A minibinder against a bacterial DUF1330 domain-containing protein

The binder covered a patch of this bacterial DUF1330 domain-containing protein where a helix, strands and loops meet. Hydrophobic side chains lay there alongside polar groups, exposed backbone and acidic residues.

Target sequence: MAAYALAHMHSVDFGPQIIEYLERIDATLDDFGGRFIVHGNPIELIEGSWDGNLIIIEFPDLERARAWYDSPQYQEILPLRTENSVSDTLLVGGMPDGYRGADSLKH

Starting design, a 64-residue minibinder: MTLKEVNRKGYQLLGAYLSMGFRKEAGEFSKAMKKAGKDVKRGEKVLVKFKKLFERLKAEKLAQ

Folding the sequences together gives this model.
């Protein structure tokens, strides 16, 4: 089942380190099957509050998302983002195909 | 625009420059955004200027 790395990037400090991060991140994803599905796309806010950018990277499963995050390749560039942005990040597993909202009512 | 909106759009435009291979111009844009700092109106002007430049460079590259 697909899994997702999600980042809420509230702000970024511009400079050469964030440029380096952007240039190197794709290479860190290749061995883990990661791909961007949202990378700062415009957000239509419907209700509540939101600021900054949304980033979502899809992986084939949660195990590969975790392996990517923990990989030497990603860990090497991670400080370029974390030291130059205000971000919240998480990993989450998706649901199988055919999952319906009412399925959560089954106990 | 708010300061966070200027920052958000700046990050998007920086990514666009880099994805097209316009690294020199990405560096110039990044410096201009850093110099604008928390000055929202200056940041907005930087965004307008560099968006126009991006569209010109993109059109030139696609015409090759």
């Amino acid at each position: 089942m697909a899994a997702y790395a999600l980042a809420h990037m509230h702000s970024v400090d511009f400079g050469p380190q964030i440029i380096e991060y952007l240039e190197r991140i794709d290479a860190t994803l290749d061995d883990f099957g990661g791909r961007f599905i949202v990378h700062g796309n415009p957000i239509e806010l419907i209700e509540g509050s939101w600021d900054g950018n949304l980033i979502i990277i899809e992986f084939p499963d949660l195990e590969r998302a975790r392996a990517w995050y923990d990989s030497p390749q990603y860990q090497e560039i991670l400080p370029l983002r974390t030291e130059n942005s205000v971000s919240d990040t998480l990993l989450v597993g998706g649901m199988p195909d055919g999952y319906r909202g009412a399925d959560s009512l089954k106990h | 625009m708010t300061l966070k909106e200027v920052n958000r759009k700046g990050y998007q435009l920086l990514g666009a420059y880099l994805s097209m291979g316009f690294r020199k111009e990405a560096g110039e844009f990044s410096k201009a955004m850093k110099k604008a700092g928390k000055d929202v109106k200056r940041g907005e002007k930087v965004l307008v200027k560099f968006k126009k430049l991006f569209e010109r460079l993109k059109a030139e590259k696609l015409a090759q």

All structures and binding outcomes described here were computed, not measured. Each candidate carried one binder edit on the best design so far, and only predicted improvements were carried forward.

The first candidate, Leu18→Tyr, replaced a leucine in the binder's first helix that rested against Ile19 and Leu22 of the target helix. Following this edit, the target was predicted to be bound far worse than by the starting design. No reliable pose emerged, but the ring may have been too bulky for this spot.

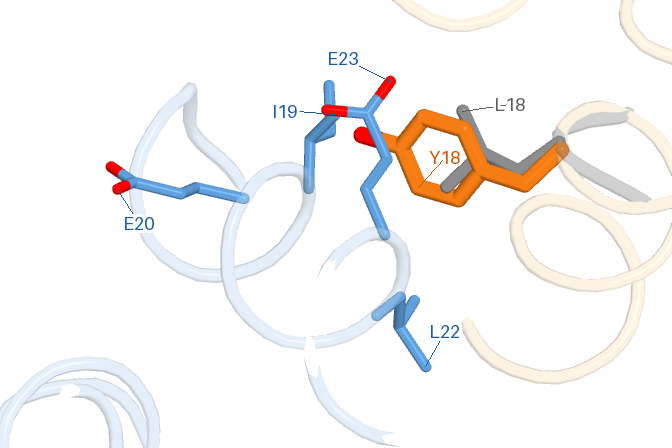
Leu18→Tyr is laid onto the earlier pose, with the old side chain gray, the new one orange, and target Ile19, Glu20, Leu22 and Glu23 blue. Dashes in these pictures mark polar contacts in a single prediction; the text follows the consensus of the predictions, so the two can differ.

Tyr11→Phe removed the hydroxyl from a first-helix ring nestled among target Met9, Val12, Leu22 and Asn53. The computed verdict was neutral for binding, and tyrosine stayed. Phenylalanine kept the same neighbors, although binder Gln12 lost its packing against target Gly40. The ring seemed to matter more than the hydroxyl.

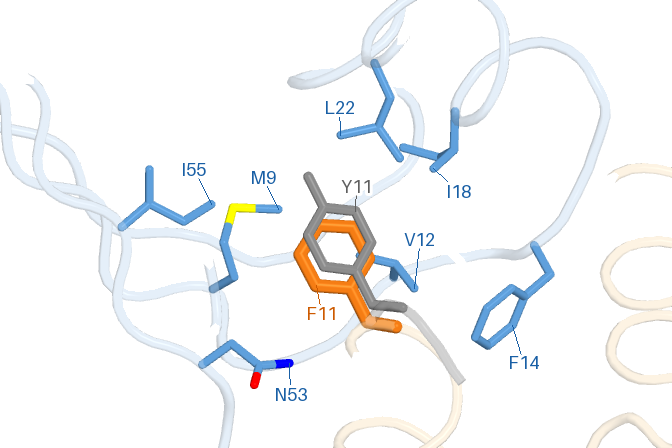
Tyr11→Phe is shown with target residues including Met9, Val12, Leu22 and Asn53.

Tyr11→Ile exchanged that same ring for a shorter, branched side chain. Of the two, the starting design was the better predicted binder. The candidate could not be placed with confidence; isoleucine perhaps failed to span the surface that the ring had covered.

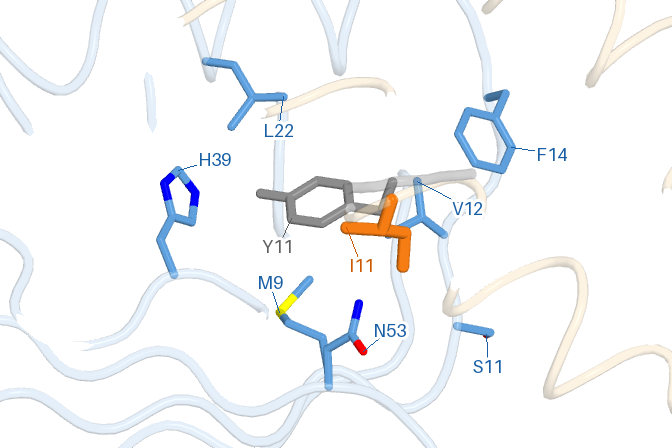
Tyr11→Ile is shown with target Met9, Val12, Leu22, His39 and Asn53.

Leu18→Trp put the largest aromatic side chain where leucine met target Ile19 and Leu22. In short, the prediction was far worse. As with tyrosine, the pose was uncertain, and crowding was a plausible cause.

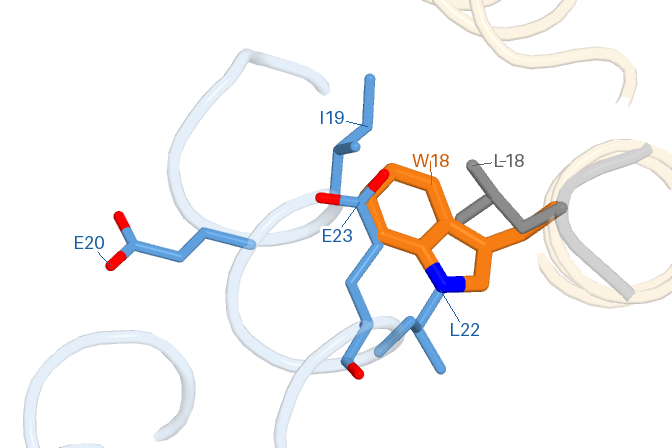
Leu18→Trp is laid onto the earlier pose beside target Ile19, Glu20, Leu22 and Glu23.

Leu14→Asp changed a first-helix residue that lay against target Phe14, Ile19 and Leu22. After this edit, the target was expected to be bound far more weakly. There was no dependable model of the complex, but burying a carboxylate among hydrophobic side chains would probably strip away its water with nothing in return.

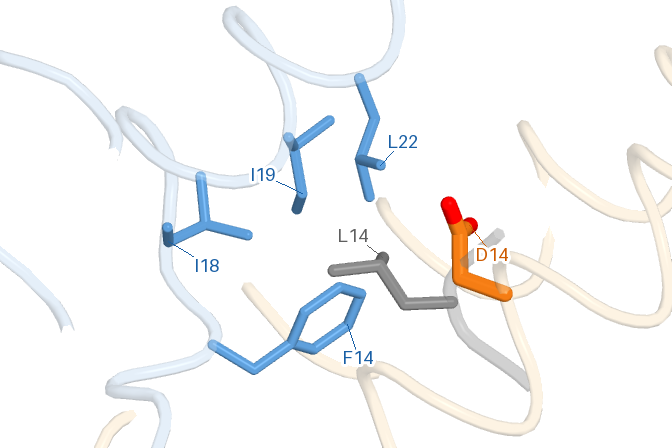
Leu14→Asp is shown with target Phe14, Ile18, Ile19 and Leu22.

Arg8→Ala shortened a first-helix residue that touched target Gly52 and Asn53 and hydrogen-bonded to the latter through backbone. The edit was predicted to be strongly stabilizing for binding and was carried forward. Alanine kept the Gly52 contact and the backbone bond, while binder Gln12 gained a hydrogen bond to target Asn53. A small side chain may have let the helix settle more comfortably.

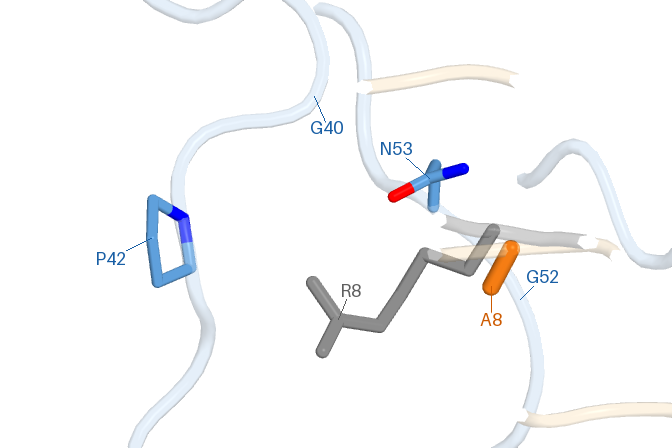
Arg8→Ala is shown with target Gly40, Pro42, Gly52 and Asn53.

Asn7→Trp altered the neighboring residue, which leaned on target Ser11 and hydrogen-bonded to the backbone of target Val12. Between this candidate and the best design so far, the latter was by far the better predicted binder. Tryptophan touched target Ser11 and Phe14, but the bond to Val12 vanished, as did those from binder Tyr11 to target His39 and binder Gln12 to target Asn53. Extra packing, here and elsewhere, apparently could not repay those losses.

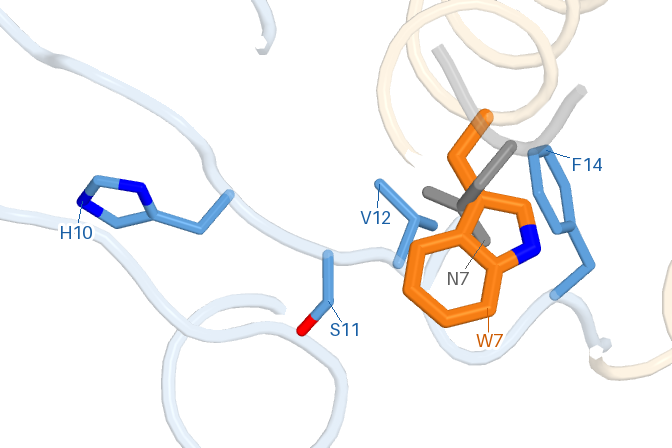
Asn7→Trp is shown with target His10, Ser11, Val12 and Phe14.

Tyr11→Phe was then made in the Ala8 design, where tyrosine touched target Met9, Val12 and Leu22 and hydrogen-bonded to His39. In a word, the prediction was neutral, and tyrosine stayed. Phenylalanine gave up the hydrogen bond but added contact with target Asn53 and Ile55, again suggesting that the hydroxyl was dispensable.

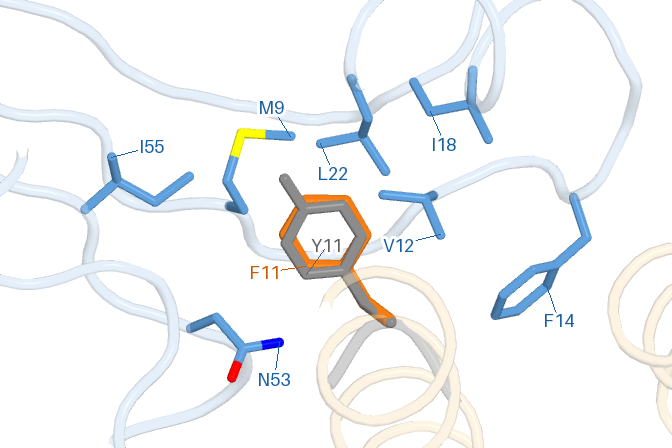
Tyr11→Phe is shown with target Met9, Val12, Leu22, Asn53 and Ile55.

Gly27→Val added a side chain in the binder's second helix, where glycine only grazed target Ile19. Following the edit, the target was predicted to be bound better, and Val27 joined Ala8. Valine also scarcely reached Ile19, while binder Tyr11 gained contact with target Ile18 and lost its bond to His39. These contacts did not clearly explain the gain; replacing flexible glycine may have steadied the helix.

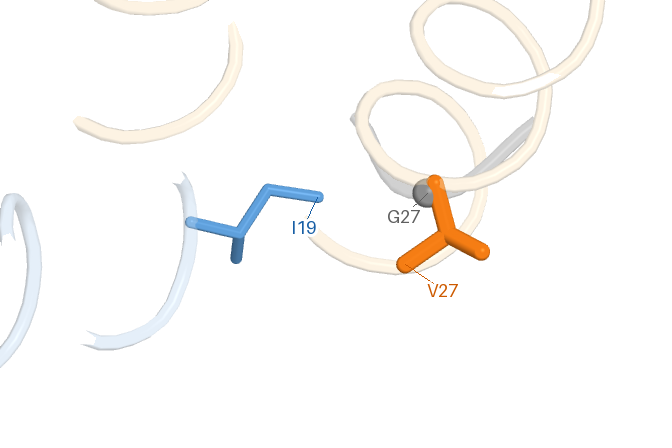
Gly27→Val is shown with target Ile19.

Gly10→Leu enlarged a first-helix residue that just brushed target Phe14. The computed verdict was strongly destabilizing for binding. No trustworthy pose was obtained, but leucine might have occupied space that Phe14 needed.

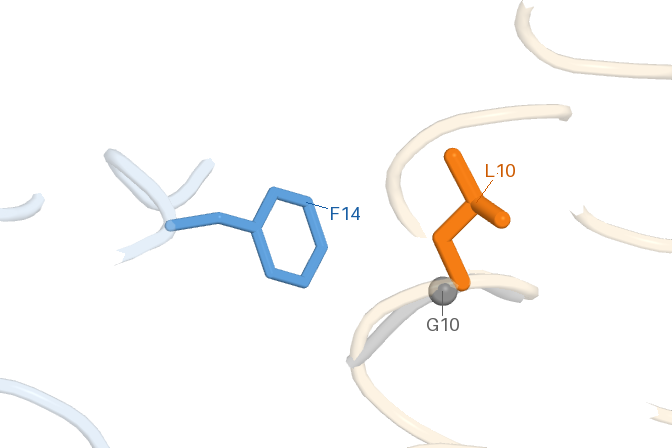
Gly10→Leu is laid onto the earlier pose beside target Phe14.

Gly15→Val changed another first-helix glycine, one with no consistent target contact. Against the best design so far, the candidate was the better predicted binder, and Val15 was kept. Valine reached target Leu22 and His39, while binder Tyr11 left target Ile18 to pack against His39 and hydrogen-bond to it again. The new side chain probably filled an empty space in the interface.

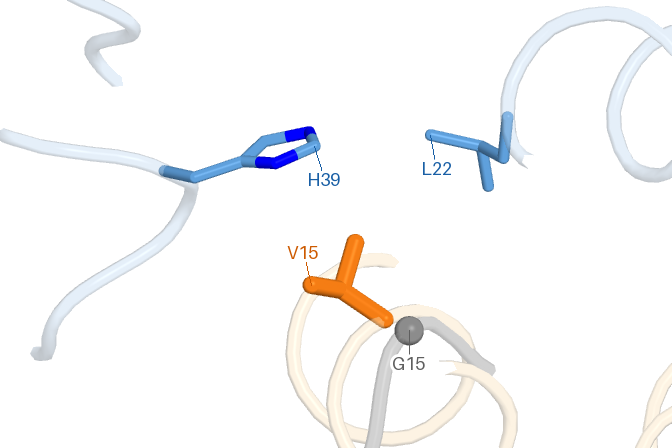
Gly15→Val is shown with target Leu22 and His39.

Tyr11→Ser kept a hydroxyl but removed the ring, which now touched target Met9, Val12, Leu22, His39 and Asn53. Put in one word, the prediction was worse. Serine made only glancing contact with target Val12, Phe14 and Asn53. Together with the phenylalanine and isoleucine candidates, this pointed to aromatic packing as the position's main contribution.

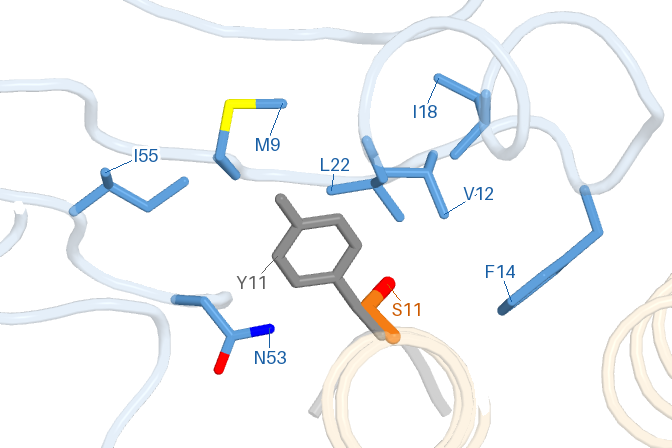
Tyr11→Ser is shown with target Met9, Val12, Phe14, Leu22 and Asn53.

Ala8→Glu placed an acid where alanine touched target Gly52 and shared a backbone hydrogen bond with Asn53. With this edit, the target was expected to be bound less well. Both interactions survived, but binder Lys4 stopped packing against target Asp51. Repulsion from Asp51 may have contributed, although arginine had also trailed alanine, so length seemed the common problem.

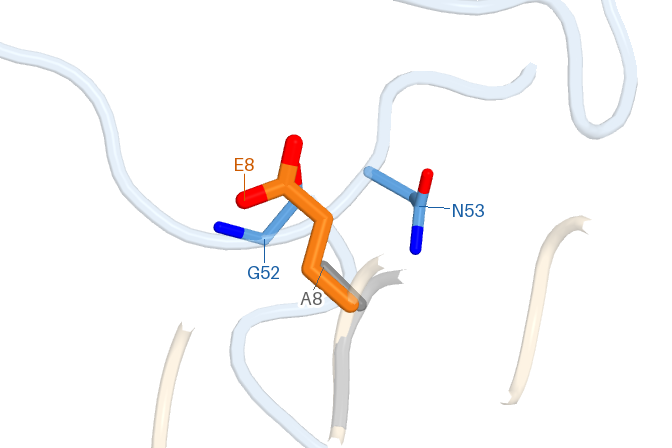
Ala8→Glu is shown with target Gly52 and Asn53.

Leu18→Tyr was repeated on the best design so far, where leucine still met target Ile19 and Leu22. It was predicted to be strongly destabilizing for binding. Tyrosine kept those neighbors and also touched and hydrogen-bonded to target Glu23, but binder Val15 lost contact with target Leu22. The ring probably disturbed nearby packing, in keeping with the earlier aromatic edits here.

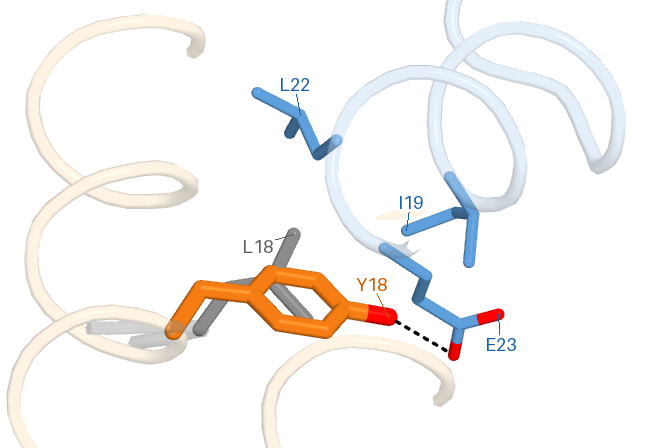
Leu18→Tyr is shown with target Ile19, Leu22 and Glu23.

Lys4→Asn replaced a lysine early in the first helix that formed a salt bridge with target Asp51. Of the candidate and the best design so far, neither was the clearly better predicted binder, so lysine stayed. Asparagine still touched Asp51 and hydrogen-bonded to the backbone of target His10 and Gly52, perhaps an even trade for the salt bridge.

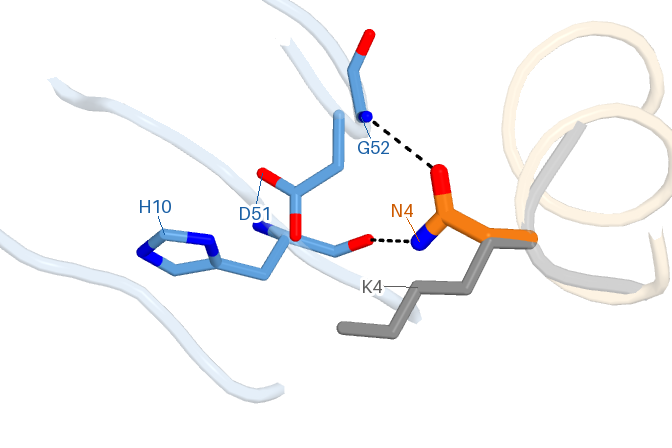
Lys4→Asn is shown with target His10, Asp51 and Gly52.

Lys34→Glu reversed the charge of a second-helix residue that lay against target Phe14 and hydrogen-bonded to its backbone. In brief, the prediction was neutral, and the edit was dropped. Glutamate lost the bond but touched target Phe14 and Gly15, suggesting that charge mattered little here.

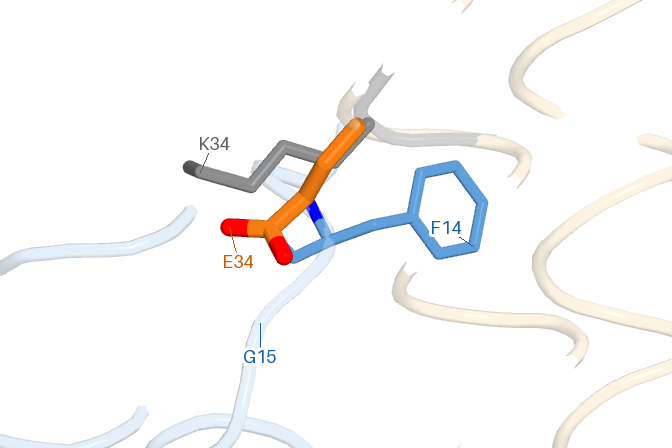
Lys34→Glu is shown with target Phe14 and Gly15.

Met33→Ile changed the adjacent binder residue, which also rested on target Phe14. Afterward, the target was predicted to be bound about as well as before, and methionine stayed. Isoleucine preserved the contact, so either hydrophobic shape seemed sufficient.

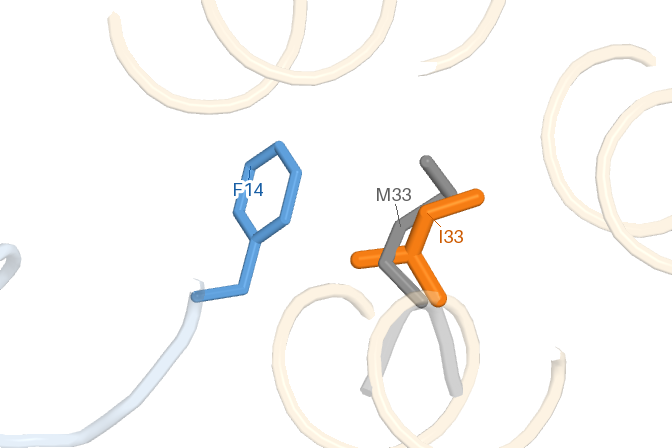
Met33→Ile is shown with target Phe14.

The best design overall carried Arg8→Ala + Gly15→Val + Gly27→Val. Its interface was modelled with confidence, and it was predicted to bind far better than the starting design.

Final sequence: MTLKEVNAKGYQLLVAYLSMGFRKEAVEFSKAMKKAGKDVKRGEKVLVKFKKLFERLKAEKLAQ

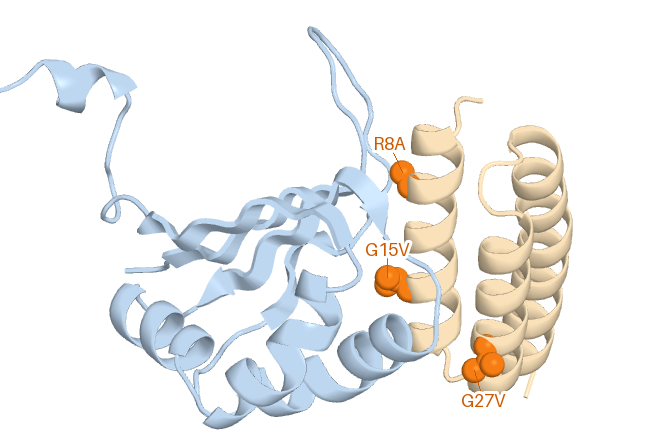
The whole final complex is shown with the target pale blue, the binder pale orange, and the side chains that differ from the start as orange spheres.

For this target, the predictions favored a closely fitting hydrophobic face on the binder's first helix: an aromatic ring at position 11, leucines at 14 and 18, and valine at 15, all gathered around target Leu22. Beside that face, they favored small residues at binder positions 8 and 10, and hydrogen bonds from binder Asn7 to the target Val12 backbone and from binder Gln12 to target Asn53. On the second helix, valine was preferred to glycine at 27. Binder positions 33 and 34, which covered target Phe14, tolerated the alternatives tried, as did position 4. Binder Arg23 paired with target Glu23 and binder Ser30 bonded to the target Gly15 backbone, but neither was tested. The predictions argued against giving the binder a long charged side chain at 8, bulk at 7 or 10, a nonaromatic residue at 11, an acid at 14, or an aromatic ring at 18.